The target is a competence protein from Clostridium.

Target sequence: MKKITNCMEISVEECLDKLLEESNGCKCEKCRYDMMAIALNNLKPYYVTTHLGEVITKIKNMEQQSEANIVVEVTKAIKKVHMSPKH

Starting binder: SLIDVTEADLAEIGREFMVPLRAAAQAFRDEEAGADPEEAEARIDRGAQRMLPVVALAMRIRSRRKRRRMFRRMRRALLRLLPDYVRRLNQ

Predicted structure:
């Protein structure tokens, strides 16, 4: 059975992990999910149904302009969650 | 996690991507020449499945300059070898 994959989730998670390595704020699973949700709700999803579509879309997302947009939204999400921690 | 790579590592990653890419492109050309479409699709999918871990590895390259160079090369190779698939995803 073919699976629908949002390749933006993968790109956001990779970006989040990079930026959190440099952050001193909370990195717990709940905060990570909150950060991902905020960033993803401000980025265009890229749904694919084939492995080749996934390859092409991931490579597209790593282009300079797309990578910059992802970094901006993830950075904003980290700041928002760290300013209003739930624990 | 992020990795540090040498120029030799970049060349190896590039080869690891190009082998399955060329296999997928050959399957596409075989289909155009009359090969069974279902078999060609399976070969293309197997090539893509082999490309995915290489793309995942390249995403972890710490050096921004080396990472961007690798992805520009991958994109260029895709456009050259599988242009119809790339065009469809740009619509």
């Amino acid at each position: 059975m073919k699976k629908i994959t949002n390749c933006m989730e993968i790109s956001v998670e990779e970006c989040l992990d990079k930026l959190l390595e440099e952050s001193n704020g909370c990195k717990c699973e709940k905060c990570r999910y909150d950060m991902m949700a905020i960033a993803l709700n401000n980025l265009k999803p890229y749904y694919v149904t084939t492995h080749l579509g996934e390859v092409i879309t991931k490579i597209k997302n790593m282009e300079q302009q797309s990578e910059a947009n992802i970094v901006v939204e993830v950075t904003k999400a980290i700041k928002k969650v760290h300013m209003s921690p739930k624990h | 996690s992020l990795i540090d790579v040498t120029e030799a590592d970049l060349a190896e990653i590039g080869r690891e991507f190009m082998v399955p890419l060329r296999a997928a492109a050959q399957a596409f050309r075989d289909e155009e020449a009359g090969a069974d479409p279902e078999e060609a699709e399976a070969r293309i999918d197997r090539g893509a499945q082999r490309m995915l871990p290489v793309v995942a590895l390249a995403m972890r390259i710490r050096s921004r300059r080396k990472r961007r160079r690798m992805f520009r090369r991958m994109r260029r190779a895709l456009l050259r070898l599988l242009p119809d698939y790339v065009r469809r995803l740009n619509q």

Every structure and outcome here is a computed prediction, and none has been checked by experiment.

Would the binder edits L52I, V55Q, M59F and F71W hurt how it sticks to the target?

Prediction: No, they should help. In binder helix 2, Q55 adds a hydrogen bond to the backbone of target V55, which a valine side chain cannot make, and F59 reaches target K58 as well as M62. In helix 3, W71 keeps its packing on target I59 and M62, adds E63, and hydrogen-bonds to the I59 backbone. These gains probably outweigh lost packing, such as binder I52 leaving target V55, though no edit is isolated. This design becomes the parent.

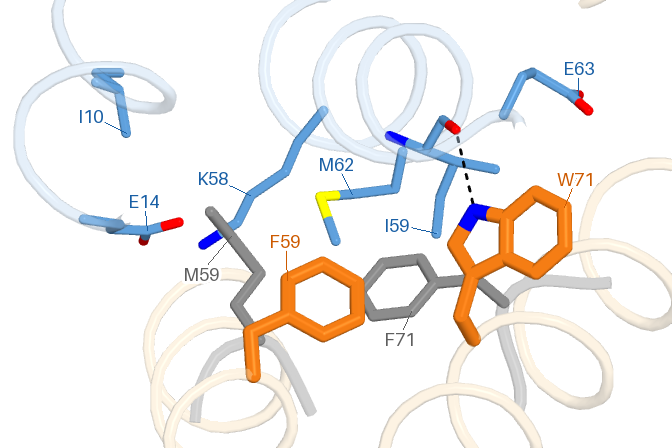
M59F and F71W near target K58, I59, M62 and E63, with old side chains gray, new ones orange and target residues blue. In every panel, a dashed line is a polar contact in that particular model; the text goes by what most predictions agree on, which may be fewer bonds.

For binding, is the design with F17S and L82M an improvement or a regression from the parent?

Prediction: A large regression, with no reliable bound arrangement, so the parent stays. Its F17, in helix 1, rests on target V55, and its loop residue L82 on target L52. Small, polar serine probably leaves a hydrophobic patch uncovered, although the flexible methionine may also contribute.

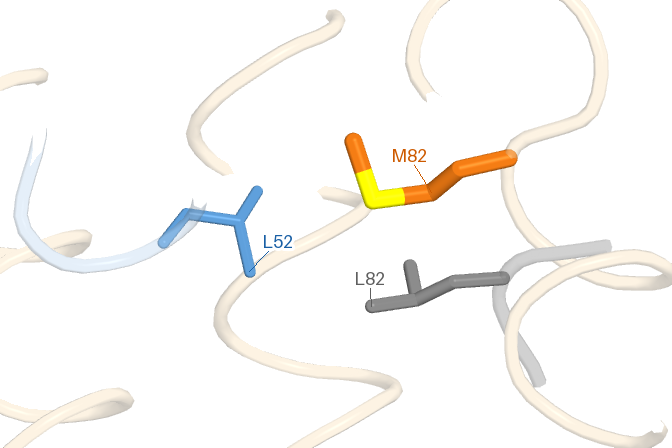
L82M beside target L52.

If S1N, F17D, Q49V and F59W are introduced, does binding go down?

Prediction: Yes, it is expected to drop sharply, and the binder cannot be placed with confidence. In the parent, S1 only grazes target E21, while F17 covers target V55, Q49 meets target H51, and F59 lies on target K58 and M62. A charged aspartate against valine or an oversized tryptophan could each be costly.

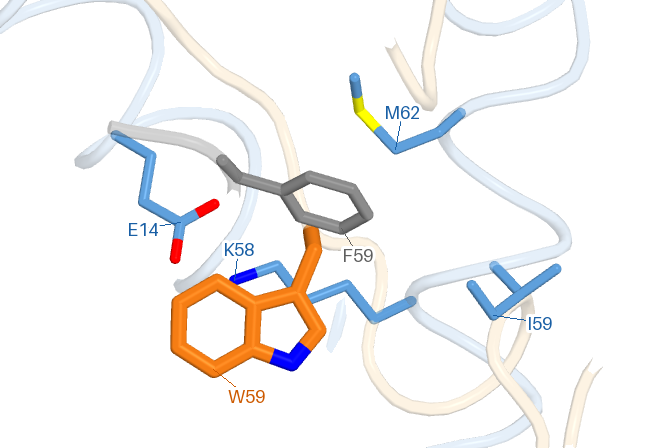
F59W overlaid on the parent's pose, near target E14, K58, I59 and M62.

Is the design with S1R, F17M, Q49Y and Q55Y better, worse or the same as the parent at binding?

Prediction: Far worse, without a dependable pose. Binder F17 and Q55 both touch target V55 in the parent, so that site is disturbed twice. Tyrosine probably cannot reproduce glutamine's hydrogen bond in the same space, but the edits near target E21 and H51 may share the blame.

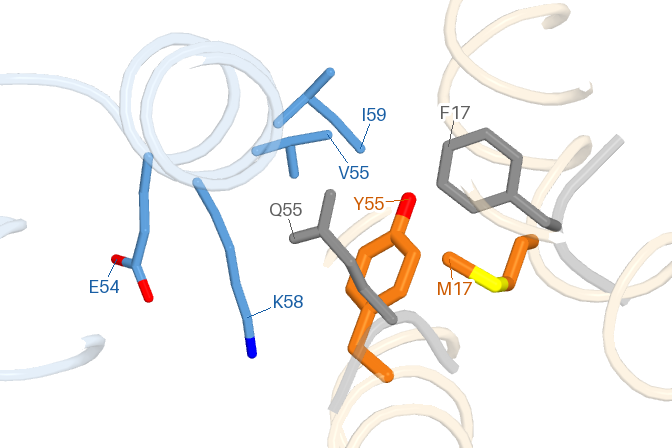
Q55Y and F17M overlaid on the parent's pose, near target E54, V55, K58 and I59.

Are I52L and Q55V likely to hurt the interaction with the target?

Prediction: Yes, they likely hurt it badly, and no convincing complex emerges. Both restore starting residues in helix 2. Leucine is a mild change beside target H51 and E54, whereas valine removes the amide that bonds to the backbone of target V55, making Q55V the stronger suspect.

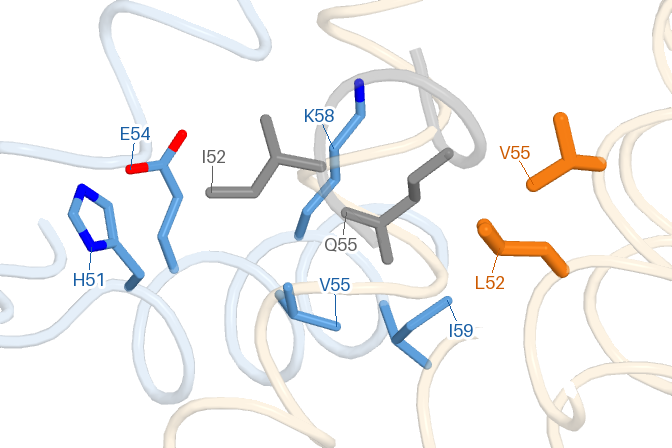
I52L and Q55V overlaid on the parent's pose, near target H51, E54, V55 and K58.

Would E41Q, M74A, R75A and V86Y weaken the binder's hold?

Prediction: Yes, they are predicted to weaken it greatly, leaving its placement uncertain. The parent's E41 and M74 only brush the target, but its R75 lies against target I59 and forms a salt bridge with target E63. Alanine cannot supply that reach or charge, and tyrosine may crowd target I56, where V86 sits from binder helix 4.

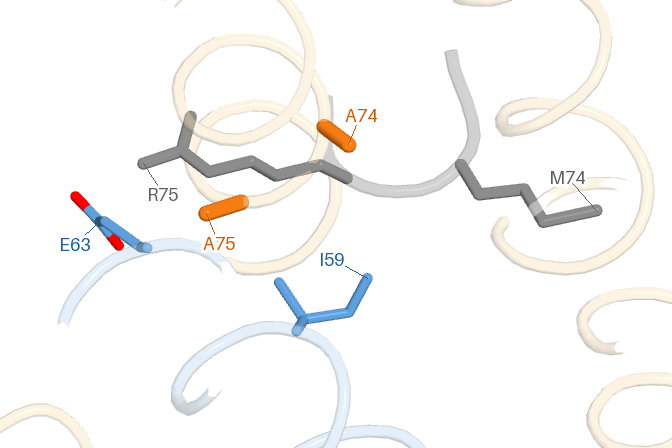
R75A and M74A beside target I59 and E63.

Is the design with S1N and I52L a step forward or back for binding?

Prediction: A step back. Binder N1 loses serine's faint contact with target E21, while binder L52 keeps target H51 and E54 and adds V55. The contacts do not readily explain the decline, and an extra contact evidently need not mean a better design.

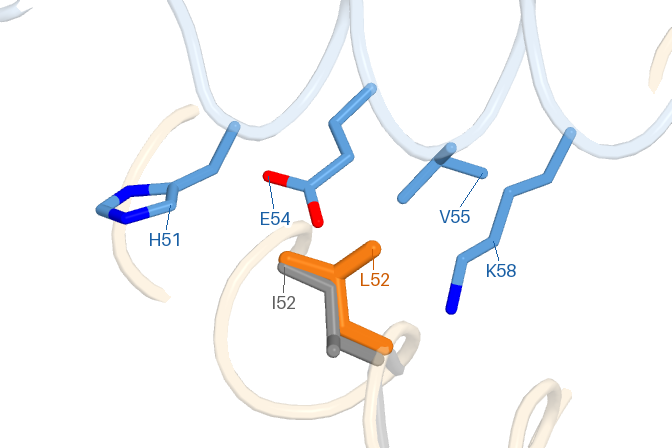
I52L among target H51, E54, V55 and K58.

With F17M and F28L in place, does binding fall?

Prediction: Yes, modelled binding falls steeply. In helix 1, M17 fails to keep phenylalanine's contact with target V55, and neither F28 nor L28 steadily touches the target. Binder I52 also loses target E54, and W71 loses target E63, suggesting that one or both rings help position the neighbouring helices.

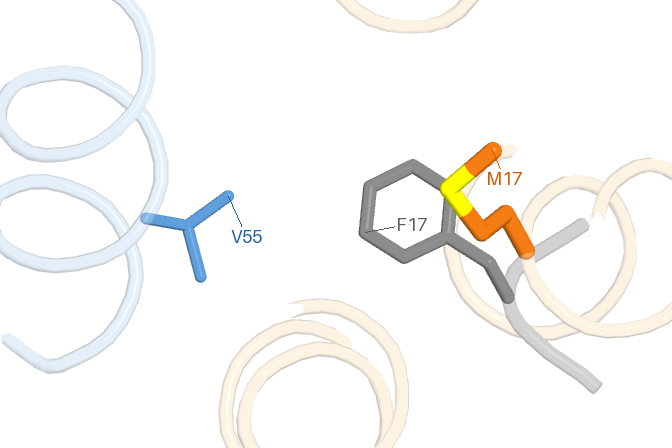
F17M beside target V55.

Does the design with R68M and M74I bind better than the parent, worse or the same?

Prediction: Worse. In helix 3, I74 sits more firmly on target I59 than methionine does, while M68 gives up arginine's light touch on target Q64. Removing a positive charge near target E67 may matter, but the contacts leave the cause unclear.

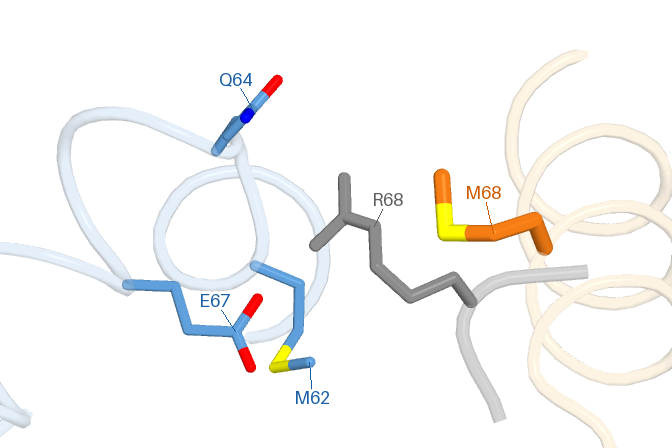
R68M near target M62, Q64 and E67.

Is the interaction likely to suffer from P53R and L78A?

Prediction: No, it should actually benefit. In helix 3, A78 only skims target I56 and I59, where leucine presses on target V55 and I59. Elsewhere, binder I44 gains target L52 and W71 loses target E63. Binder position 53 has no steady target contact before or after, but removing a proline may let helix 2 form more regularly. Both edits pass into the new parent.

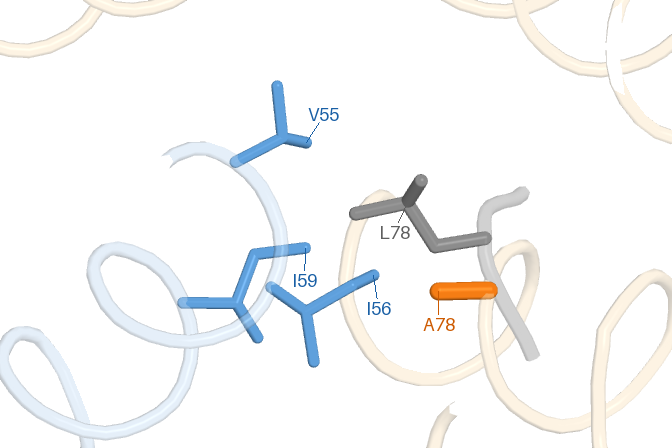
L78A near target V55, I56 and I59.

Would A23P and R67E hurt how the binder sticks?

Prediction: Yes, severely, and no trustworthy pose is found. Binder R67 sits near the like charge of target K18, so glutamate looks chemically reasonable. Binder A23 has no steady target contact, but proline lacks the backbone NH that a helix needs and may disrupt helix 1. Neither edit is kept.

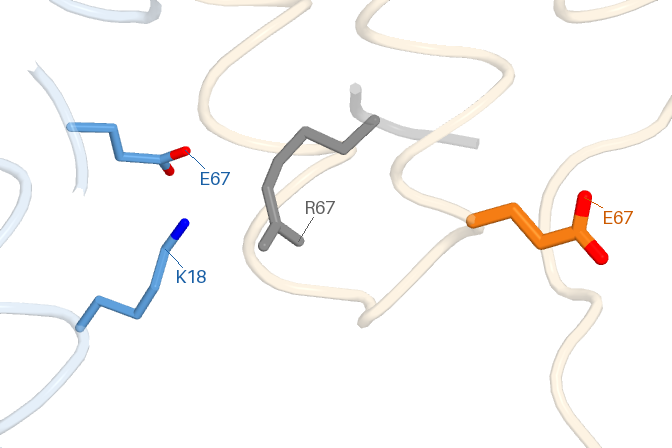
R67E overlaid on the parent's pose, near target K18 and E67.

In terms of binding, do E12R and K66L bring an improvement or a regression?

Prediction: Neither; the design is expected to perform on par. These positions, in helices 1 and 3, make no lasting target contact before or after, which probably explains why their charges can change. The parent is retained.

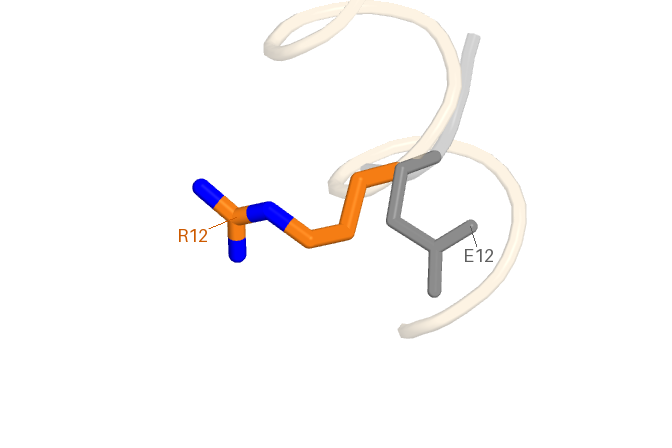
E12R, with no target residue close enough to draw.

If the binder takes F17T, E41S, A48Q and R68K, does binding drop?

Prediction: Yes, computed binding drops a long way, with no settled pose. The parent's E41 and R68 form salt bridges with target K2 and E67 respectively, and its F17 covers target V55. Its small A48 nestles against target H51 and L52, where glutamine may not fit. Any of these disruptions could contribute.

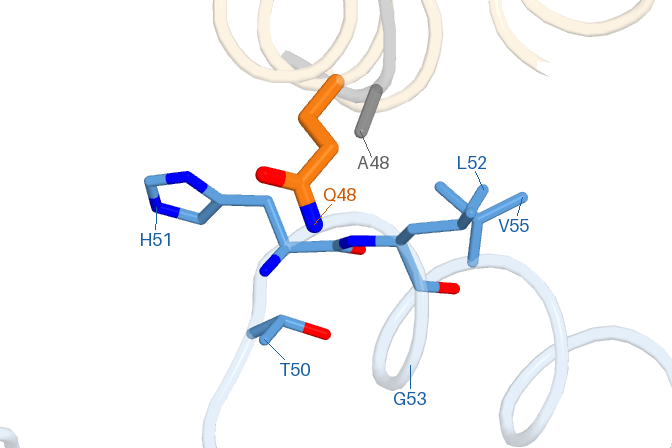
A48Q overlaid on the parent's pose, near target H51, L52 and V55.

Is binding better, worse or unchanged with F17I, F28G, I52Y and R75E?

Prediction: Much worse, and the bound geometry is unresolved. Binder F17 and F28 cover target V55 and L52 in this parent, and both rings go. Tyrosine may be too bulky beside target H51, E54 and V55, while R75E would turn a salt bridge with target E63 into repulsion.

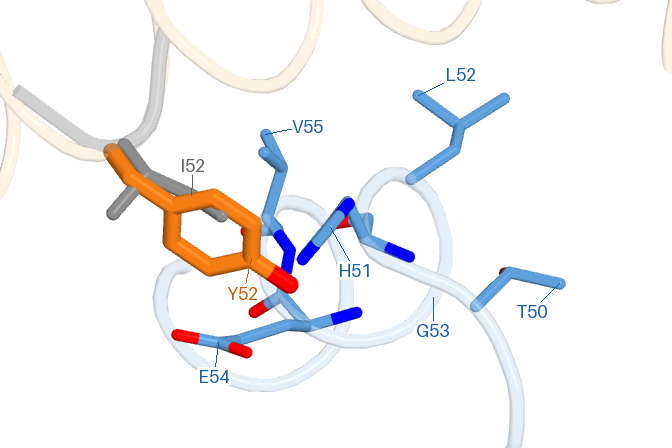
I52Y overlaid on the parent's pose, near target H51, E54 and V55.

Are Q55L and L89G likely to harm the interaction?

Prediction: Yes, the likely harm is large, with no credible docked arrangement. Leucine cannot make glutamine's hydrogen bond to the backbone of target V55, and glycine removes the loop side chain that covers target G53 and I56. Either loss could be responsible.

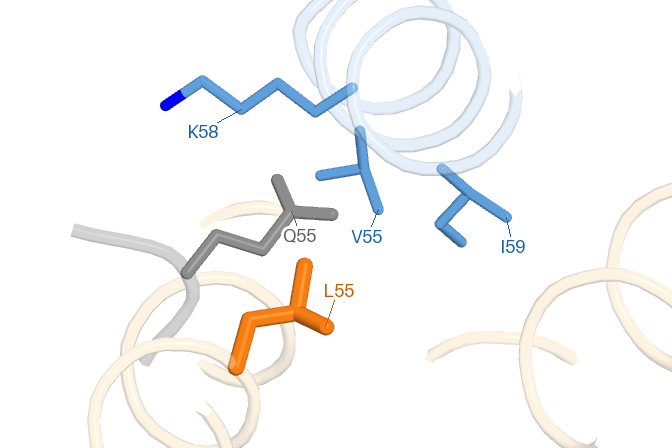
Q55L near target V55, K58 and I59.

Would A24V and R67E loosen the binder's grip?

Prediction: No, they should tighten it. Binder V24 reaches from helix 1 to target L52, which alanine does not steadily touch. Binder E67 replaces repulsion with a salt bridge to target K18, despite lying near the target's own E67, and binder I61 gains a backbone hydrogen bond to that lysine. This suggests that proline was the trouble when R67E came with A23P. The design becomes the parent.

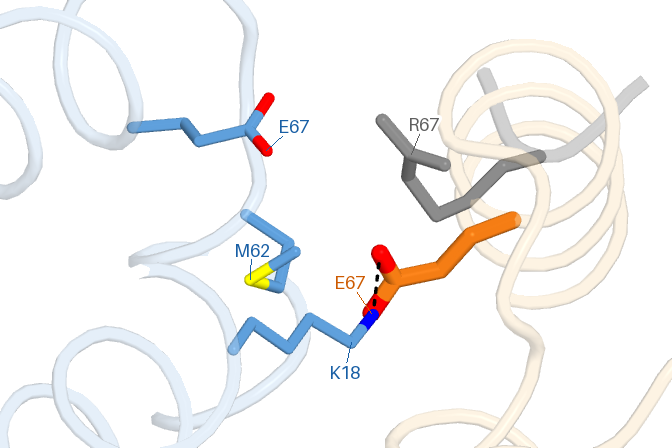
R67E near target K18, M62 and E67.

Is the design with F59E and W71F an advance or a regression in binding?

Prediction: A large regression. Binder E59 gains a salt bridge with target K58, but loses target M62 and sits near the negative target E14. Binder F71 loses target I59, and the binder's I61 and R62 lose their bonds to target K18 and E21. New salt bridges apparently cannot make up for these losses.

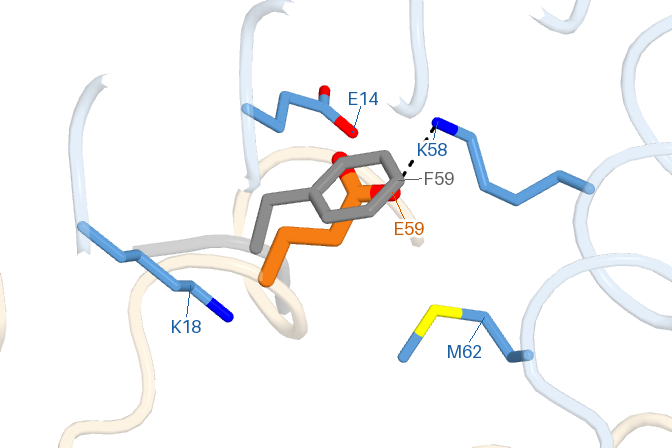
F59E among target E14, K18, K58 and M62.

If A48K and E67R are introduced, does binding decline?

Prediction: Yes, it is expected to decline heavily, with no reliable pose. Lysine probably crowds target H51 and L52 where alanine fits, and arginine would exchange the salt bridge to target K18 for repulsion. The parent stands.

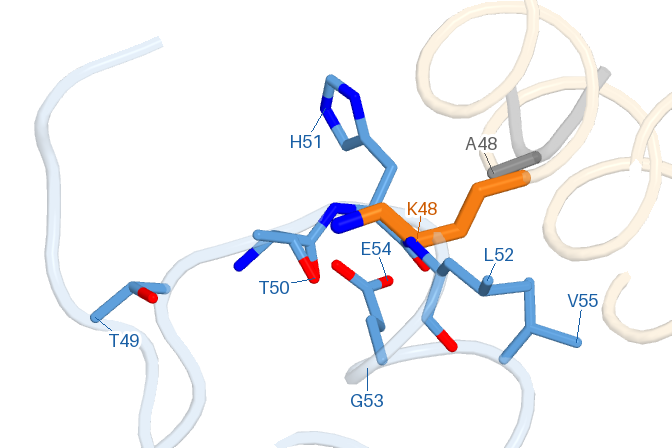
A48K overlaid on the parent's pose, near target H51, L52 and V55.

The best design carries A24V, L52I, P53R, V55Q, M59F, R67E, F71W and L78A, and is predicted to bind far better than the start.

Final binder: SLIDVTEADLAEIGREFMVPLRAVAQAFRDEEAGADPEEAEARIDRGAQRMIRVQALAFRIRSRRKERRMWRRMRRAALRLLPDYVRRLNQ

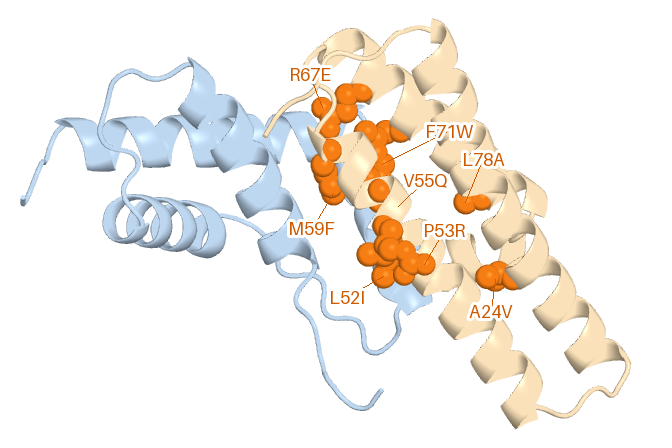
The final complex, with the target pale blue, the binder pale orange and side chains that differ from the start as orange spheres.

The predictions favor hydrophobic cover over target L52, V55, I56, I59 and M62. The binder supplies it through aromatic F17, F28, F59, W71 and Y85 and aliphatic V24, I52, V86 and L89, with a small A48 against target H51. They also favor well-placed polar groups: binder Q55 for the backbone of target V55, an acid at binder position 67 for target K18, and arginines at 68 and 75 near target E67 and E63.

Because edits come in groups, each preference is an inference. Still, every design that replaces binder F17 or Q55, or enlarges A48, fares far worse. The predictions also discourage proline within binder helices and trading aromatic packing for a salt bridge.